The surface our binder covered was a mostly helical patch, part greasy and part charged, on a BLUF domain-containing protein from Gammaproteobacteria. The binder was a nanobody of 115 residues. Every structure and binding effect here was computed, and none was measured.

The target was this: MTSQAIIQNEIQLVYISDRCASTDDVAINKIKLRAEPNNLRRNITGALLFTEHYFLQYLEGEAAVVDALYASICRDKRHNNVRLLLRKPIQQRDFSRWSLGVKKLLDNEENQDLIAVLNMLGQASNINESQLDWFKLALK

The starting nanobody was this: QLQLVESGGGLVQAGGSMRLSCAASRNVEDFAVGWHRQAPGKQRELVAKIIFTSIRYADSVKGRFTISRDNTKNTVYLQMNSLKVEDTAVYYCAARTPGRKSYYWGQGTQVTVSS

Computed backbone of the complex, before any changes:
């Protein structure tokens, strides 16, 4: 038996970005179809929240893999102005059931407050990590 | 875990002004905090809500009412100007964290606008 250890430095990475006006909901739903098998193979889990104006995405996995995926995401033409909100080590995943959960925040009474927070995060230079926990509630 | 106490209600003549205060038992900077009102025989309705710099008003009060907050006092205010008899109601302070459906509610304060 080899003593080879797989060193797992798992991270959670969260970014926000501006949705390009040309990117419609059909294109966004196709993201799920393409991303899920790739994420499964690479042991990446996460969630993508979106509105008419913003994307917010959580990514979890091995640090080098997540960082490489994030670099690829920064080149994606469906959004721009990608801003890293959080990158931290984790010992337990929040989204372990999902290769990629995709959720639109519809502009209704239930989501109005989260949309206001997302608009603030899209314009802010500072972020409190506890504010990100609010979006995890929306994904349950 | 959050208590809200309204004050500032009372009797005022139409065209007058009144300021309501909502004192929170802890910091509410990261809550959506707002005012709802309930007139006799009517359903409770949103009047104004603030979260961060985002502010919303009911159409019936736009231009007349202003919501604001003082985070150093954990207090949210509703300045009501150009009051109308139709503004007569019990006014409730409400707060929730984003993503939750349920509000914490205060006990309410009566506002009566006389002609």

Numbering ran sequentially along each chain, without an antibody scheme, and every residue named from 110 upward is the target's. At the start, binder K49, R56 and R96 made salt bridges to target D113, while I51, F52 and P98 shared the hydrophobic area around V117, M120 and W134. Each variant was built from and compared with the best design so far, the template.

The variant with D to V at position 30 and P to R at position 98 was predicted to bind less avidly than the template. D30 in CDR1 had rested on W134, and P98 in CDR3 on D113, L114, V117 and W134. No reliable pose emerged, so neither edit could be singled out.

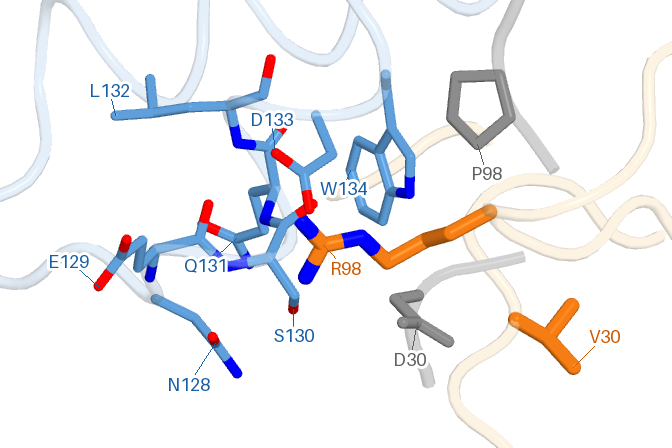
Binder D to V at position 30 and P to R at position 98, overlaid on the earlier pose, with old side chains gray, new ones orange and target residues, including W134, blue. Dashes in these pictures mark polar contacts in a single prediction; the text goes by what most predictions agree on, which may be fewer bonds.

G to E at position 99 strengthened predicted binding. Glycine had only grazed L114, whereas glutamate lay against L137, perhaps helping simply by supplying a side chain. Binder P98 also reached L137, F52 met S130, and A32 gained W134 as D30 lost its packing there. This became the template.

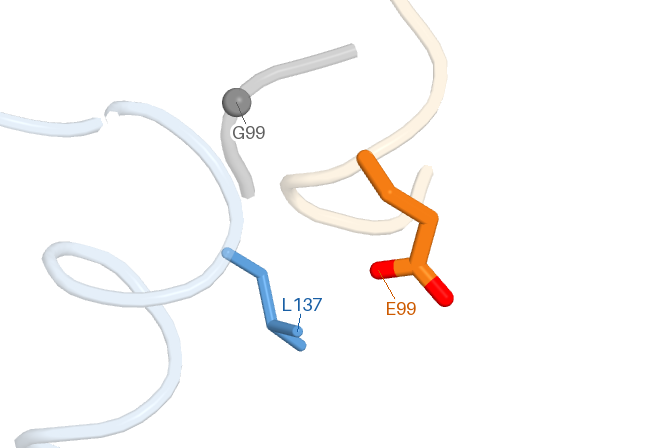
G to E at position 99 beside target L137, with the old binder overlaid on the new pose.

Next came K to H at position 49, S to I at position 54 and R to L at position 96, and the computed outcome was a decline. I54 settled onto A116, V117 and M120, but H49 offered D113 only a hydrogen bond and L96 lost steady contact. Giving up those salt bridges probably outweighed the packing, even though binder R56 gained a bridge to D113.

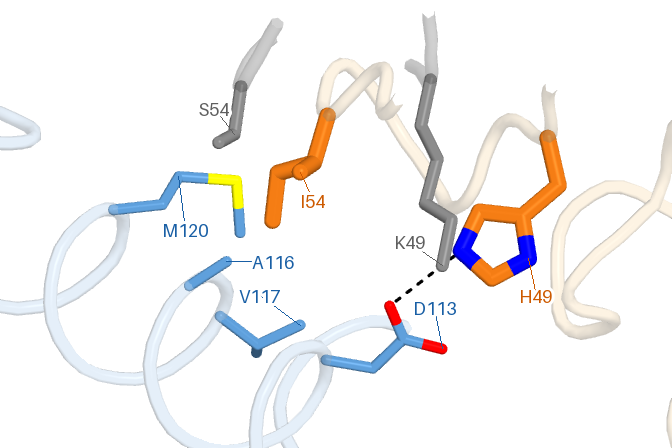
S to I at position 54 and K to H at position 49, with target D113, A116, V117 and M120.

Owing to P to A at position 98 and K to R at position 101, the modelled complex strengthened. Proline had touched W134 and L137, while alanine sat against D133 and W134. Position 101 traded a salt bridge with E110 for a hydrogen bond to the L137 backbone. Either edit could have been responsible, and both were kept.

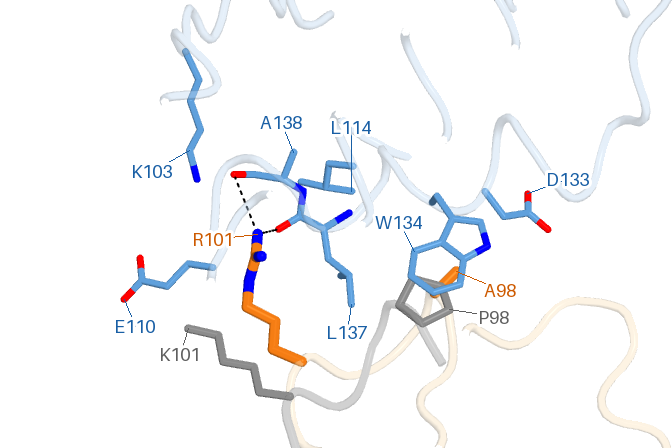
P to A at position 98 and K to R at position 101, with target E110, D133, W134 and L137.

For D to T at position 30, the expected strength of binding shrank. Aspartate had by now been leaning on S130 and hydrogen-bonding to it. Threonine kept only the backbone hydrogen bond to W134, suggesting that the carboxylate suited the serine better.

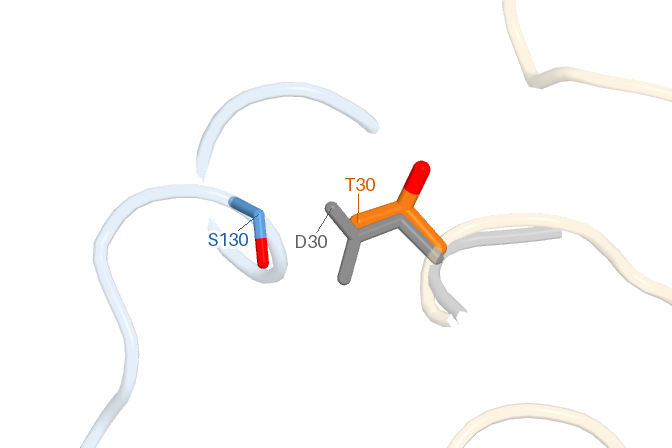
D to T at position 30 beside target S130.

The variant with A to I at position 98 was predicted to bind far less avidly. Isoleucine kept W134 but exchanged D133 for L137, and binder D30 let go of S130. The branched side chain may have been too bulky to sit as alanine had.

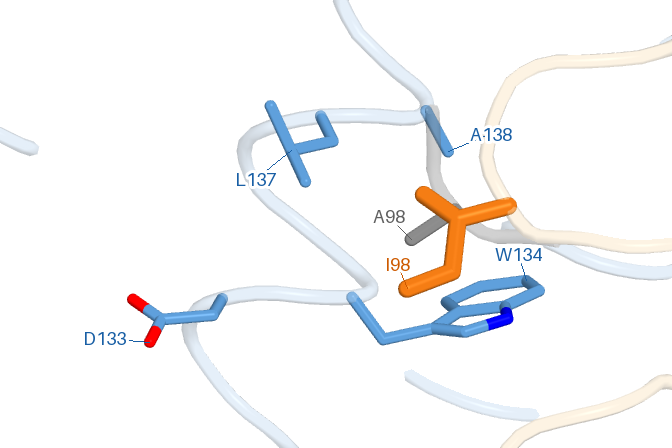
A to I at position 98, with target D133, W134 and L137.

R to P at position 96 greatly weakened computed binding. Arginine had paired with D113 and lain against W134, and the proline variant could not be placed with confidence. Proline removed the charge and may also have distorted CDR3.

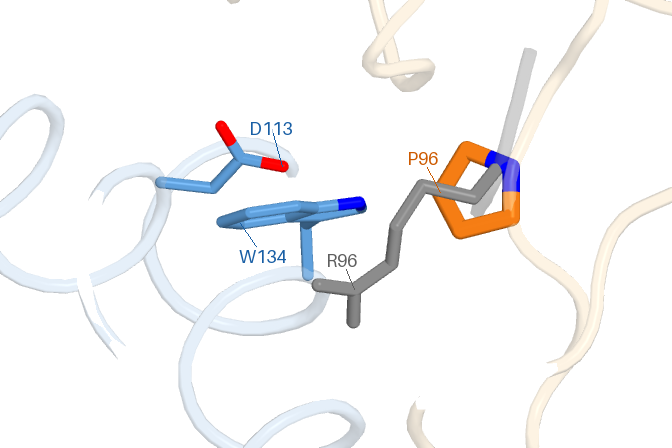
R to P at position 96, with target D113 and W134.

Then came Y to W at position 103, and the predicted outcome was a steep decline. The binder's tyrosine had hydrogen-bonded to D113, whereas tryptophan held no lasting contact. Binder A98 also lost D133 and R101 lost L137, so the larger ring may have unsettled the loop.

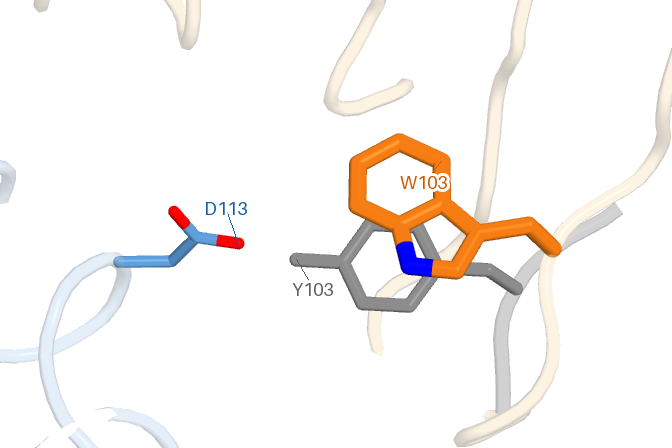
Y to W at position 103 beside target D113.

With F to Y at position 52 and R to V at position 96, the modelled complex weakened. Tyrosine preserved the ring's packing and added a hydrogen bond to W134, but valine scarcely reached D113 or W134. The missing salt bridge seemed the likelier cause, although the edits were not separated.

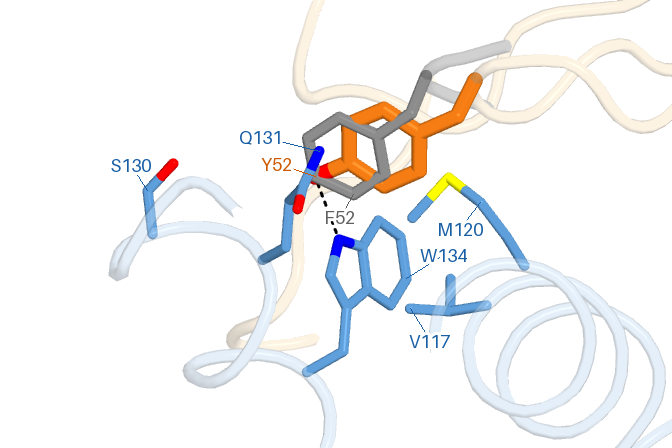
F to Y at position 52, with target V117, M120, Q131 and W134.

For D to S at position 30 with I to W at position 51, predicted binding strength fell sharply. D30 had held S130, and I51 had fitted against V117 and W134. Tryptophan might have crowded that spot, but there was no trustworthy pose to check.

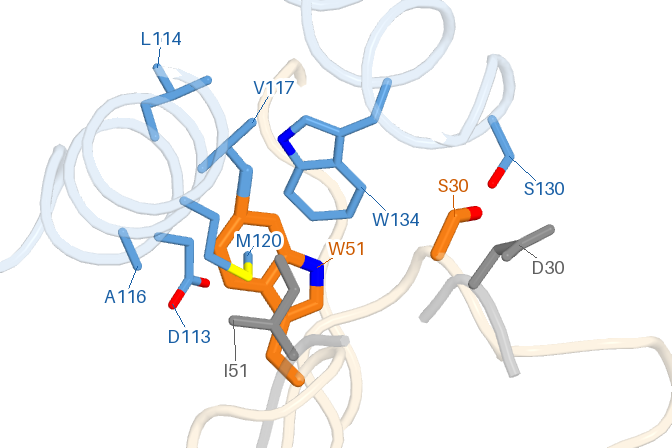
I to W at position 51 and D to S at position 30, with target V117, S130 and W134.

The variant with I to T at position 55, T to S at position 97 and S to D at position 102 was expected to bind more avidly. Before and after, positions 55 and 102 had no stable contact and 97 merely brushed W134, so their own contacts did not explain it. The effect may have been indirect, since binder I51 gained packing on D113 and S54 on M120. All three edits entered the template.

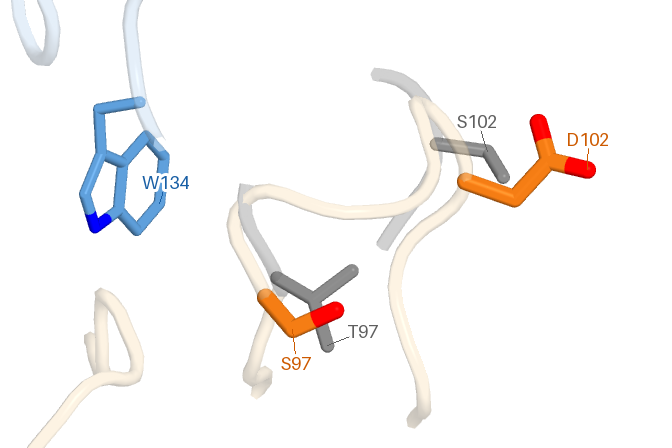
T to S at position 97 and S to D at position 102, with target W134.

F to W at position 52 with Y to F at position 103 greatly weakened predicted binding. The larger ring at 52 kept M120 and Q131 but left V117 and W134 for the polar N128 and S130, plausibly a poor trade. F103 lacked even the faint touch that tyrosine still had on D113.

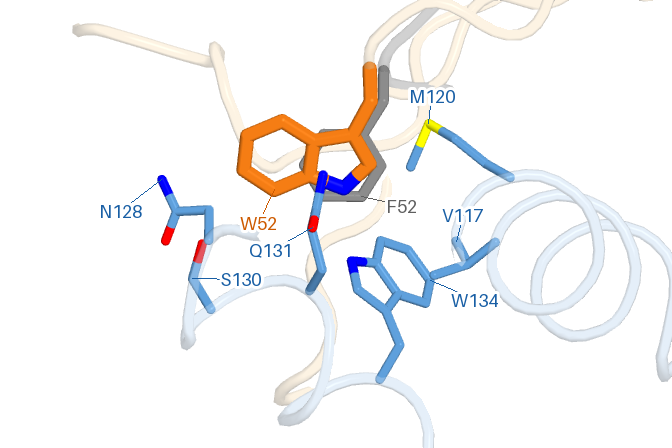
F to W at position 52, with target V117, M120, N128, S130 and W134.

Another variant combined K to E at position 49, I to R at position 51 and S to D at position 97, and the computed outcome was a large decline. No dependable pose was found. K49 had paired with D113, which glutamate would probably repel, and arginine brought charge to where I51 had met V117 and W134.

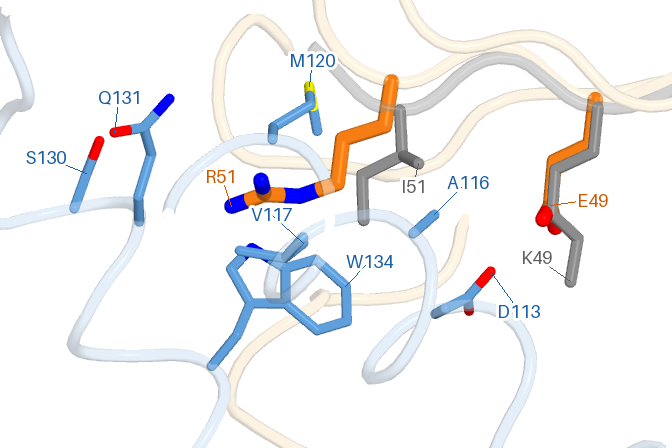
I to R at position 51 and K to E at position 49, overlaid on the earlier pose near target D113, V117 and W134.

Owing to R to N at position 56, the modelled complex weakened greatly. Arginine had lain along Q112 and hydrogen-bonded to it. Asparagine, presumably too short, made no steady contact.

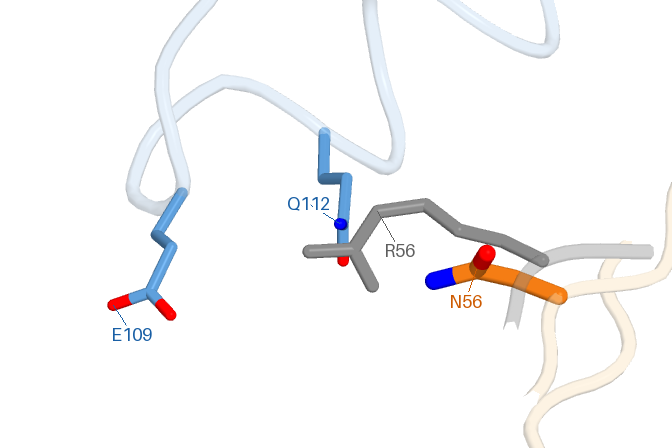
R to N at position 56, with target E109 and Q112.

For R to N at position 56 together with A to S at position 98 and E to R at position 99, expected binding strength shrank. N56 hardly touched Q112, serine packed as alanine had, and R99 only skimmed D133 and L137. The drop was milder than with N56 alone, possibly because binder K49 picked up a hydrogen bond to Q112.

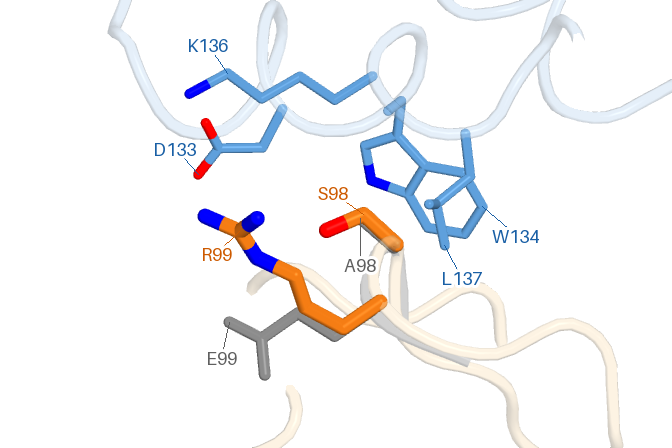
A to S at position 98 and E to R at position 99, with target D133, W134 and L137.

The variant with D to T at position 30 and A to N at position 98 was predicted to bind less avidly. Asparagine retained alanine's contacts with D133 and W134, while threonine again gave up S130, which may have been enough to explain the decline.

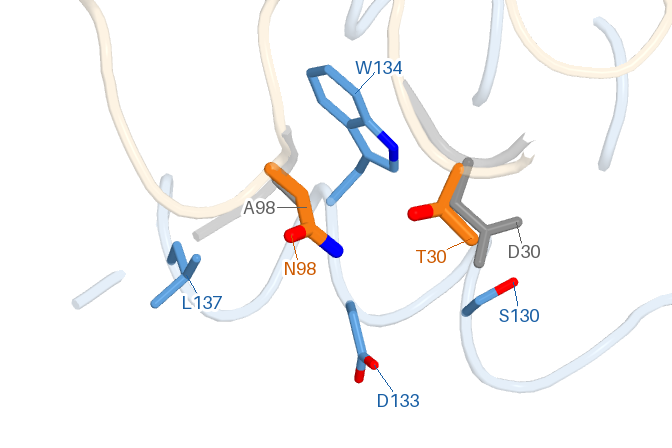
A to N at position 98 and D to T at position 30, with target S130, D133 and W134.

The best design therefore carried I to T at position 55, T to S at position 97, P to A at position 98, G to E at position 99, K to R at position 101 and S to D at position 102. It was predicted to bind far better than the start, with a confidently modelled interface.

Its sequence was this: QLQLVESGGGLVQAGGSMRLSCAASRNVEDFAVGWHRQAPGKQRELVAKIIFTSTRYADSVKGRFTISRDNTKNTVYLQMNSLKVEDTAVYYCAARSAERRDYYWGQGTQVTVSS

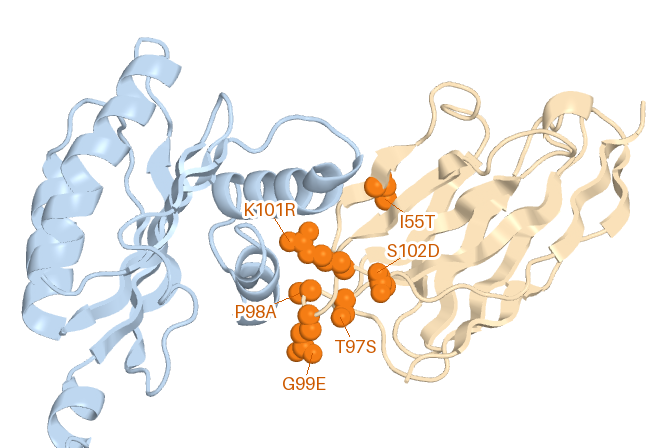
The whole final complex, with the target pale blue, the binder pale orange and side chains that differ from the start as orange spheres.

So what did this target want? On its polar side, the predictions favored long, positive binder side chains: K49 and R96 for D113, R56 for Q112, and R101, which finally reached both E110 and the L137 backbone. Over V117, M120 and W134 they favored moderate hydrophobic bulk, from I51 and F52. They also preferred aspartate at 30 for S130, a small alanine at 98, glutamate over glycine at 99, and tyrosine at 103. They disfavored variants that removed positive charge facing D113, shortened R56, enlarged A98, or put tryptophan at 51, 52 or 103.